The target is a bacterial protein of the helix-turn-helix family.

Target sequence: MQVRIKEIMVEKGVSSVSLADTIGVSKVTVSNLINNKTMPSVETLEKIASALDVPMWQLFASPVEVTDKSELTALIQYKENFYKADTIEELENIVAKIKVK

Starting antibody Fv, numbered sequentially along each chain: VH: EVQLQQSGPELEKPGASVKISCKASGYNFTYGFVNWVKQSNGKSLEWIGNIAPYTGKTSYNQKFKGRATLTVDKSSSTAYMQLKSLTSEDSAVYYCARGDILTDVLDYWGQGTTLTVSS VL: DIQMTQSPASLSASVGETVTITCRASKNVDFFVAWYQQKQGKSPQLLVYNANNLAEGVPSRFSGSGSGTQFSLKINSLQPEDFGSYYCQHDVMYPLTFGGGTKLEIK

Modelled complex:
Amino acid sequence: MQVRIKEIMVEKGVSSVSLADTIGVSKVTVSNLINNKTMPSVETLEKIASALDVPMWQLFASPVEVTDKSELTALIQYKENFYKADTIEELENIVAKIKVK
Amino acid sequence: EVQLQQSGPELEKPGASVKISCKASGYNFTYGFVNWVKQSNGKSLEWIGNIAPYTGKTSYNQKFKGRATLTVDKSSSTAYMQLKSLTSEDSAVYYCARGDILTDVLDYWGQGTTLTVSS
Amino acid sequence: DIQMTQSPASLSASVGETVTITCRASKNVDFFVAWYQQKQGKSPQLLVYNANNLAEGVPSRFSGSGSGTQFSLKINSLQPEDFGSYYCQHDVMYPLTFGGGTKLEIK
Repeated sequence: MQVRIKEIMVEKGVSSVSLADTIGVSKVTVSNLINNKTMPSVETLEKIASALDVPMWQLFASPVEVTDKSELTALIQYKENFYKADTIEELENIVAKIKVK
Repeated sequence: EVQLQQSGPELEKPGASVKISCKASGYNFTYGFVNWVKQSNGKSLEWIGNIAPYTGKTSYNQKFKGRATLTVDKSSSTAYMQLKSLTSEDSAVYYCARGDILTDVLDYWGQGTTLTVSS
Repeated sequence: DIQMTQSPASLSASVGETVTITCRASKNVDFFVAWYQQKQGKSPQLLVYNANNLAEGVPSRFSGSGSGTQFSLKINSLQPEDFGSYYCQHDVMYPLTFGGGTKLEIK
């Protein structure tokens, strides 16, 4: 699973040193995160989302990509999983899977 | 082409203030930090601080905190550094430089602004 | 603050020679060192970032190396346009700090 940390840093003008300082990690740690060399914990992702001033789901999906393809865009967090639906039928399938579990 | 065009030379007296401008062109002004660097005696380089044009957030070298003020005008793609309570030790060349978001490296520099502080 | 100690302070060399400038950090800076060239009367220009990456347009006769606290800039086959001053800089944390510089004079 890849995250959009690098892209959002560029969009928001948040430097690697600034991000490292804000979330309390080394610049090496930030370098590893932005180059996809380590998988961040949920806690680390929360700190990054807060530092970048974006909702956590944007770390996984572009808002532009989510809205350009269909009249329906749904991003659902259930427990520790994210689901994306671009149609009513896909949304219904996600709900059905969640209900069975 | 990325360019940083600085305002011209300044001559001031001790105790005065000065404001130096840095106009950016050739890139999206919000995609980089504007850093300010002092060069003393044509040799020593000191980082003063930087500003993120998108948010206006600043970071300062403690040596200059309280005396240096960094601002931006996004509509004109211009960054400013104000330095107050000048002394003769502030006589130097001052550069603005673009900081790369990911590496923090100063990849493009302005031409420099000479400040002379004398009684 | 992290101090960068650069040596030598000045250096004379002939065209065609190979020269090396060194930089020592007072604390571990990993690979987060940049090198800048400043020709007389001009602003600094980036040569190397992250210890060993050449900036765009920099001739391959320049190379950087090192990690941790010890770093070097090497110039192979020195050219007349290479004279000027060279600075190392760390960018691991704020404040960013520079070495004292090396003035390279061509004989």

Every structure and every effect on binding described here comes from computation, not experiment.

The first trial is heavy-chain T103V, in CDR-H3, where the threonine's backbone hydrogen bonds to the target's K27. With this edit, the binder is predicted to bind less tightly. Valine makes no lasting contact. The two side chains are similar in shape, so the hydroxyl may help position the loop.

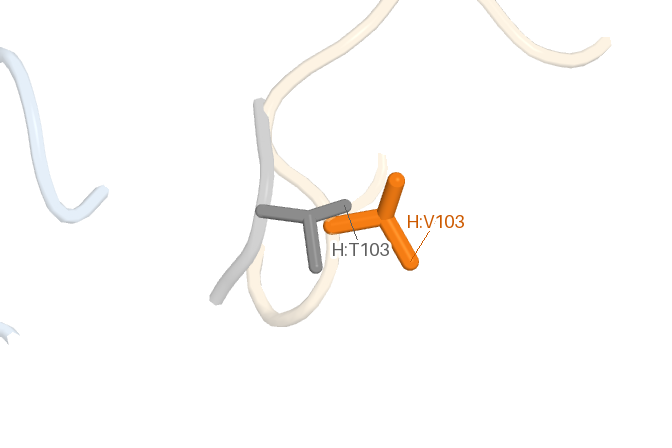
Heavy-chain T103V, with no target residue near enough to draw; close-ups show old side chains in gray, new ones in orange and target residues in blue. These views use one predicted model apiece and draw its polar contacts as dashes; a bond that most other predictions lack is treated as absent in the text.

Next comes light-chain D30L+F32W+V92W. In CDR-L1, D30 rests against the target's V28 and F32 against its K27 and V28, while V92 in CDR-L3 grazes its V17 and K27. The predicted effect is much weaker binding. The model cannot place the antibody with confidence. Two tryptophans may crowd this patch, but no single edit can be blamed.

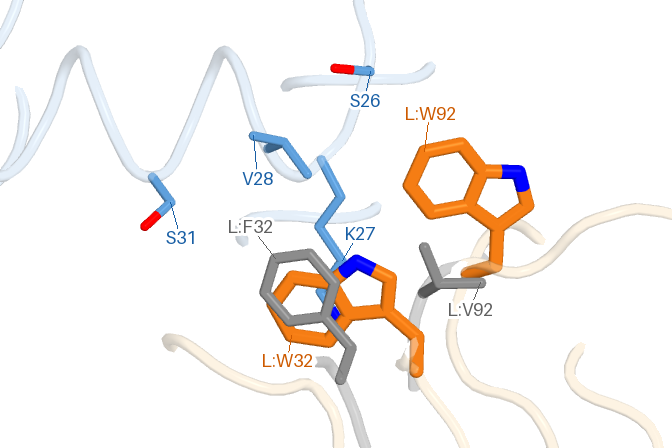
Light-chain F32W+V92W beside the target's S26, K27, V28 and S31.

The third trial pairs heavy-chain I101R with light-chain F32S. The isoleucine lies against the target's M9, V10 and G13 and shares a backbone hydrogen bond with its S16; the phenylalanine covers the target's K27 and V28. This is expected to be a far poorer binder than the starting design. No reliable pose emerges, perhaps because two hydrophobic contacts turn polar at once.

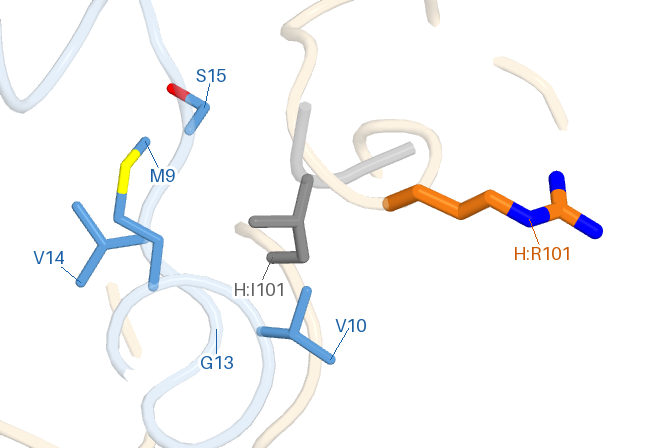
Heavy-chain I101R near the target's M9, V10 and G13.

Heavy-chain F33N replaces a CDR-H1 ring that sits on the target's G13, V14 and S15 loop. The edit is predicted to make a better binder, and it is carried forward. Asparagine only brushes the target's S15, but heavy-chain I101 now packs against that serine. A smaller residue may let CDR-H3 settle more snugly.

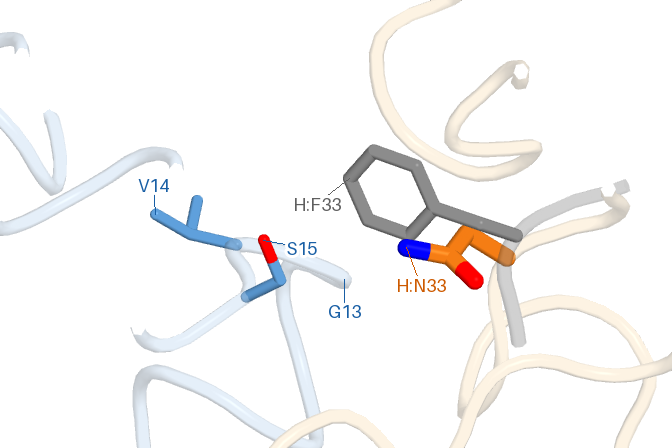
Heavy-chain F33N facing the target's G13, V14 and S15.

Heavy-chain D104T is then combined with light-chain D30N+F32H. Heavy-chain D104 hydrogen bonds to the target's S15 and V17 backbone, packs on that valine and forms a salt bridge with the target's K27. The light-chain pair covers the target's V28, with F32 also on its K27. The binder is now predicted to bind far less tightly. Its pose is uncertain, and losing the well-connected aspartate is one plausible cause.

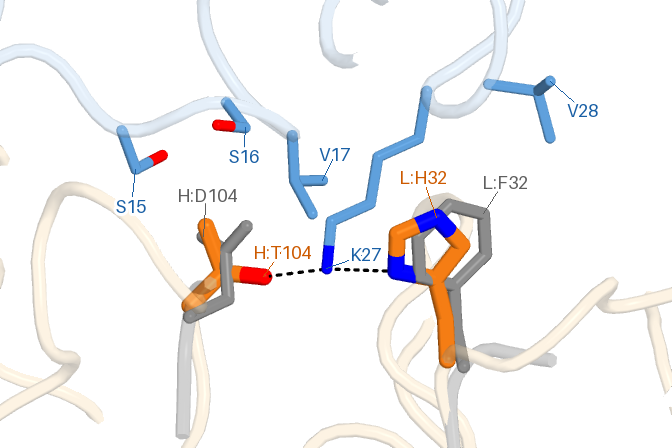
Heavy-chain D104T and light-chain F32H around the target's S15, V17, K27 and V28.

Heavy-chain N33L+D104Q changes the same aspartate, along with the asparagine that skims the target's S15. Binding is expected to get much weaker. Glutamine keeps the hydrogen bond to the target's S15 but loses the salt bridge and the bond to its V17 backbone. Leucine makes little contact, and heavy-chain I101 slips off the target's M9, V14 and S15. The missing charge probably matters, though leucine's bulk could contribute.

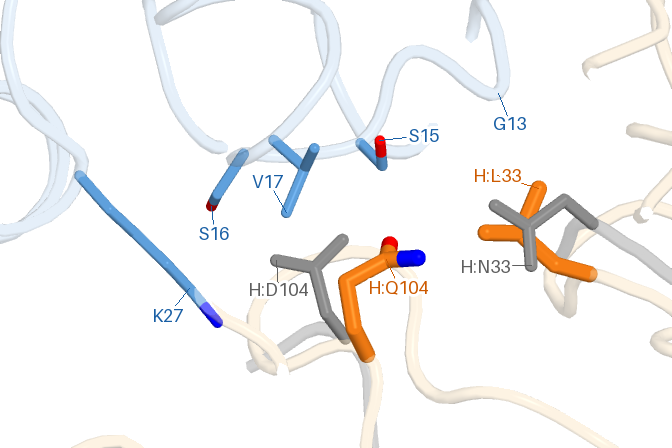
Heavy-chain N33L+D104Q near the target's G13, S15, V17 and K27.

The next trial joins heavy-chain Y54H+I101Q with light-chain V92I. Heavy-chain Y54, in CDR-H2, leans on the target's K12, heavy-chain I101 spans its M9, V10 and G13 to S15, and light-chain V92 is barely in contact. The result is modelled as a poorer binder than the best design so far. Histidine and isoleucine behave like the residues they replace. Glutamine gains a hydrogen bond to the target's V10 backbone but gives up packing on its M9, V14 and S15, which may be an unfavorable exchange.

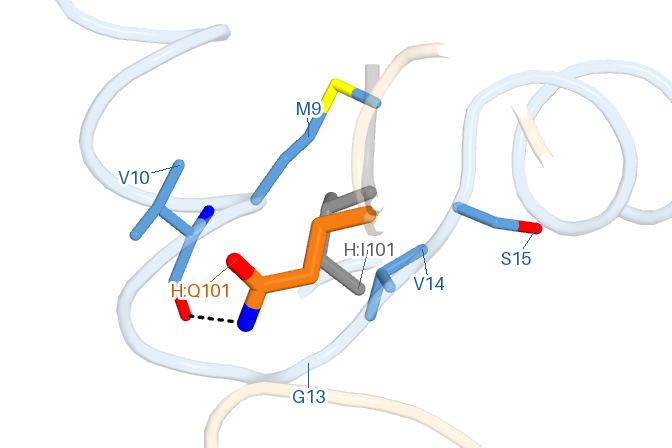
Heavy-chain I101Q against the target's M9, V10, G13, V14 and S15.

Heavy-chain T30L+Y54G alters a threonine that grazes the target's V10, E11 and G13, and the tyrosine on its K12. Relative to the best design so far, this is predicted to make a roughly equivalent binder, and neither edit is kept. Leucine stays peripheral and glycine loses the lysine contact, suggesting that this contact is worth little.

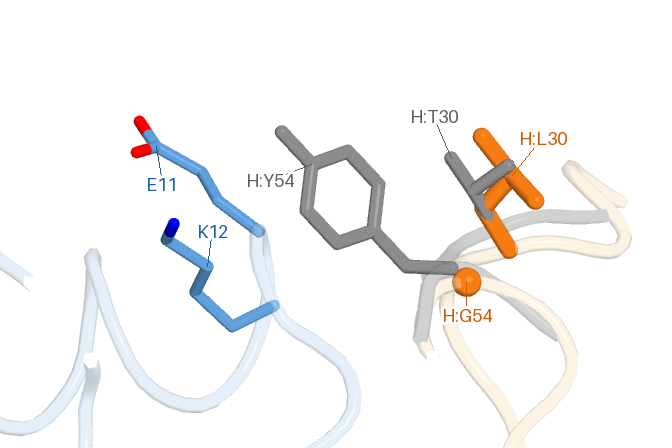
Heavy-chain T30L+Y54G beside the target's E11 and K12.

Heavy-chain L102I comes with light-chain V92D. The leucine packs on the target's K6, V10 and I34 and hydrogen bonds to its S16 through the backbone, while the valine just reaches the target's V17 and K27. With these edits, the binder is predicted to bind more tightly, and both are kept. Isoleucine retains everything except the contact with the target's V10, and aspartate remains marginal, so the contacts do not explain the gain. Extra negative charge near the target's K27 might help.

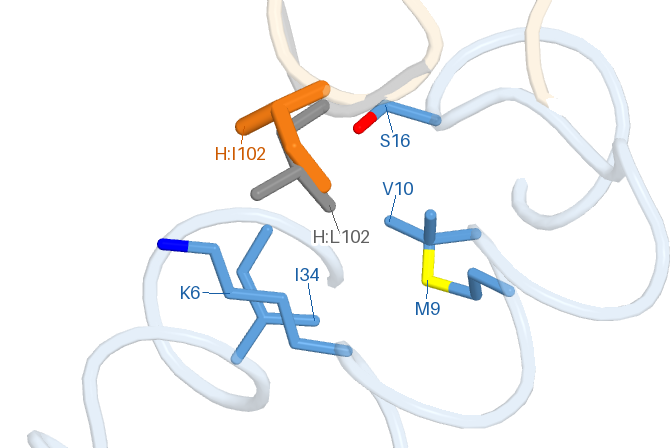
Heavy-chain L102I among the target's K6, V10, S16 and I34.

Heavy-chain T103E and light-chain F32L change two neighbors of the target's K27: the threonine bonded to it, and the ring covering both it and the target's V28. The computed effect is far weaker binding. Glutamate keeps the backbone hydrogen bond without adding a salt bridge, and leucine no longer reaches the target's V28. Lost aromatic packing may be responsible, though the glutamate could share the cost.

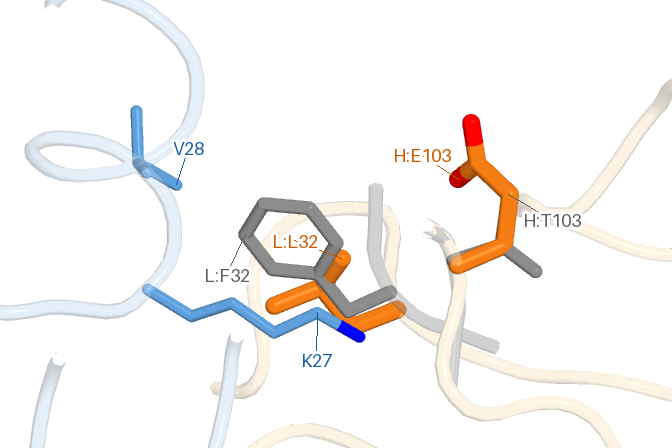
Heavy-chain T103E and light-chain F32L by the target's K27 and V28.

Heavy-chain Y54A trims the tyrosine resting on the target's K12. It is expected to be on par with the best design so far, and the tyrosine stays. Alanine still touches the lysine, so the ring seems dispensable.

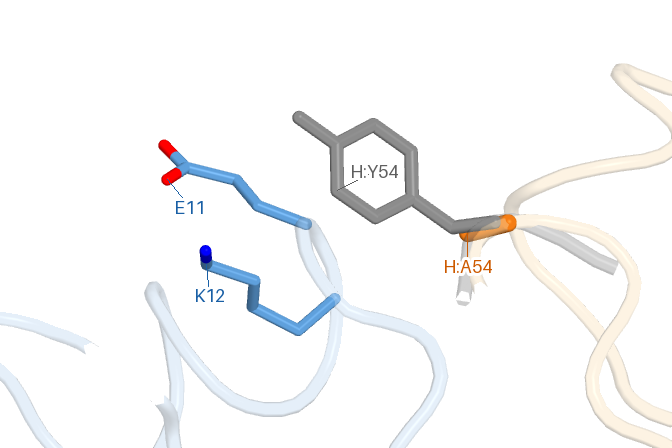
Heavy-chain Y54A next to the target's E11 and K12.

Heavy-chain Y31H+D104E is tried with light-chain D91E. The tyrosine touches the target's V10, and both aspartates form salt bridges with its K27. Together the edits are predicted to make a much poorer binder. Histidine holds the valine contact and both glutamates still make hydrogen bonds, but both salt bridges disappear. The charges are unchanged, which suggests that side-chain length matters here.

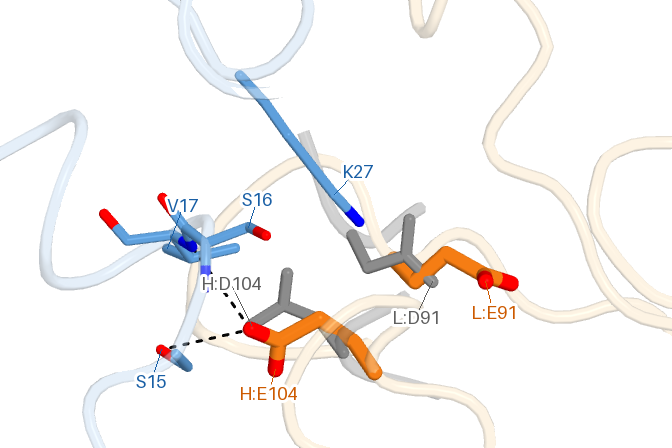
Heavy-chain D104E and light-chain D91E around the target's S15, S16, V17 and K27.

Heavy-chain I101L reshapes the side chain spanning the target's M9, V10 and G13 to S15. The binder is predicted to bind about as tightly, and the edit is not adopted. Leucine packs only on the target's G13 and S15 but preserves the backbone bond to its S16. Hydrophobic character may count for more than exact shape.

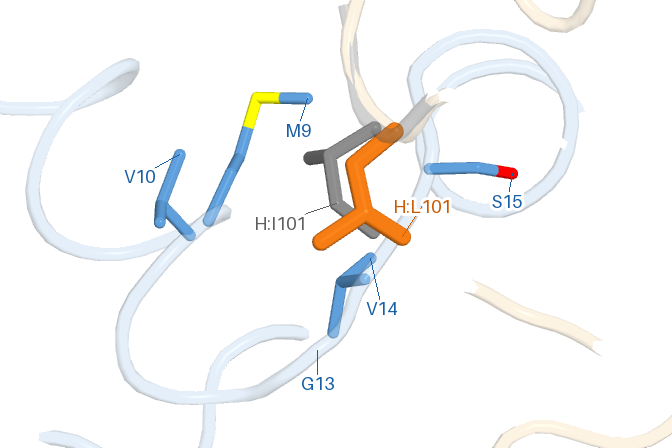
Heavy-chain I101L beside the target's M9, V10, G13, V14 and S15.

Light-chain Y94G removes a CDR-L3 side chain that hydrogen bonds to the target's S15 and packs on its V17 and S18. Binding is expected to become much weaker. Glycine makes no stable contact, light-chain M93 meets the target's V17, A20 and D21, and heavy-chain T103 loses its bond to the target's K27. The tyrosine seems to steady the wider interface.

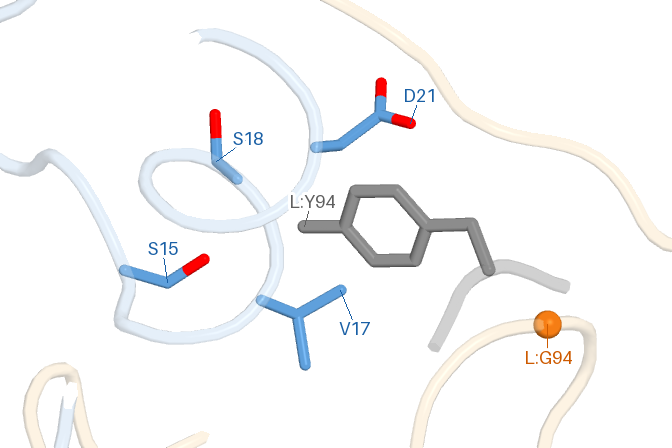
Light-chain Y94G near the target's S15, V17, S18 and D21.

Heavy-chain Y31H+N33S+Y54A shrinks three residues, which respectively touch the target's V10, skim its G13 and S15, and lean on its K12. This is modelled as a close match for the best design so far, which stays unchanged. Histidine touches the target's V10 and E11, serine loses contact, and alanine still meets the target's K12. This edge of the interface seems tolerant.

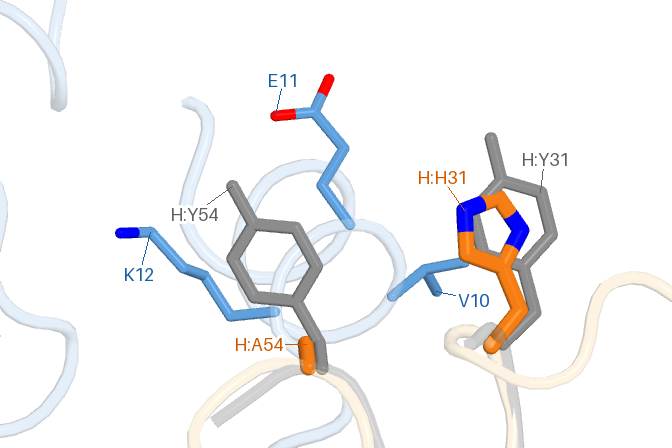
Heavy-chain Y31H+Y54A beside the target's V10, E11 and K12.

Heavy-chain N33T+I101L is combined with light-chain L96F. The asparagine grazes the target's G13 and S15, the isoleucine packs along its M9, V10 and G13 to S15, and the CDR-L3 leucine has no lasting contact. The combination is predicted to make a better binder, and all three edits are kept. Phenylalanine reaches the target's V17, the new leucine covers its V10, G13 and S15, and threonine barely engages. Since heavy-chain I101L made little difference alone, the added valine packing is an appealing explanation, though no trial isolates it.

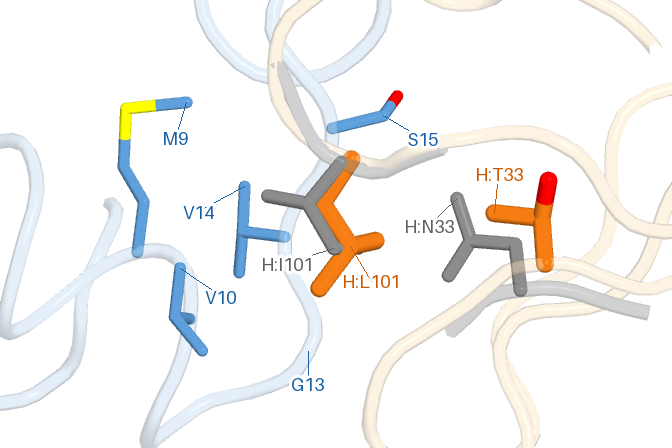
Heavy-chain N33T+I101L against the target's V10, G13, V14 and S15.

The best design overall carries heavy-chain F33T+I101L+L102I and light-chain V92D+L96F. It has a confidently modelled interface and is predicted to bind far better than the starting antibody.

Final sequence: VH: EVQLQQSGPELEKPGASVKISCKASGYNFTYGTVNWVKQSNGKSLEWIGNIAPYTGKTSYNQKFKGRATLTVDKSSSTAYMQLKSLTSEDSAVYYCARGDLITDVLDYWGQGTTLTVSS VL: DIQMTQSPASLSASVGETVTITCRASKNVDFFVAWYQQKQGKSPQLLVYNANNLAEGVPSRFSGSGSGTQFSLKINSLQPEDFGSYYCQHDDMYPFTFGGGTKLEIK

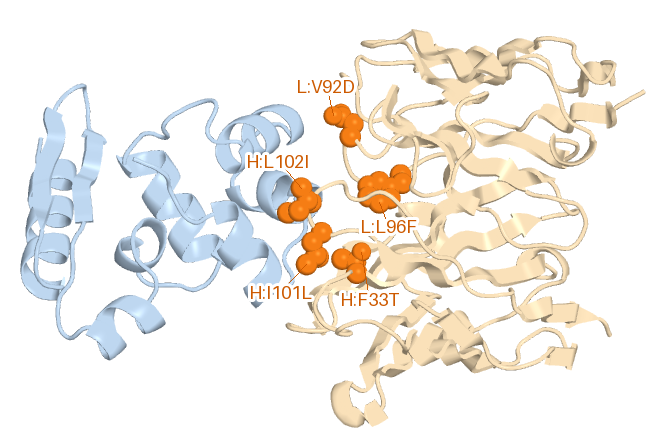
The final complex, with the target in pale blue, the binder in pale orange and side chains that differ from the start as orange spheres.

For this target, the predictions favor aspartates at heavy-chain 104 and light-chain 91, both paired with the target's K27, and threonine at heavy-chain 103. They favor leucine or isoleucine at heavy-chain 101 and 102, packing on the target's K6, V10, G13 and I34 while the backbone bonds to its S16. Aromatic rings suit light-chain 32, over the target's K27 and V28, and light-chain 94 and perhaps 96, against its V17. Heavy-chain 33 does well with a small polar residue, light-chain 92 accepts aspartate, and heavy-chain 54 is forgiving.

The predictions argue against stripping the ring from light-chain 94 or putting valine at heavy-chain 103. With less certainty, because these edits came in groups, they also discourage lengthening or neutralizing the salt-bridging aspartates, making heavy-chain 101 polar, and replacing light-chain F32.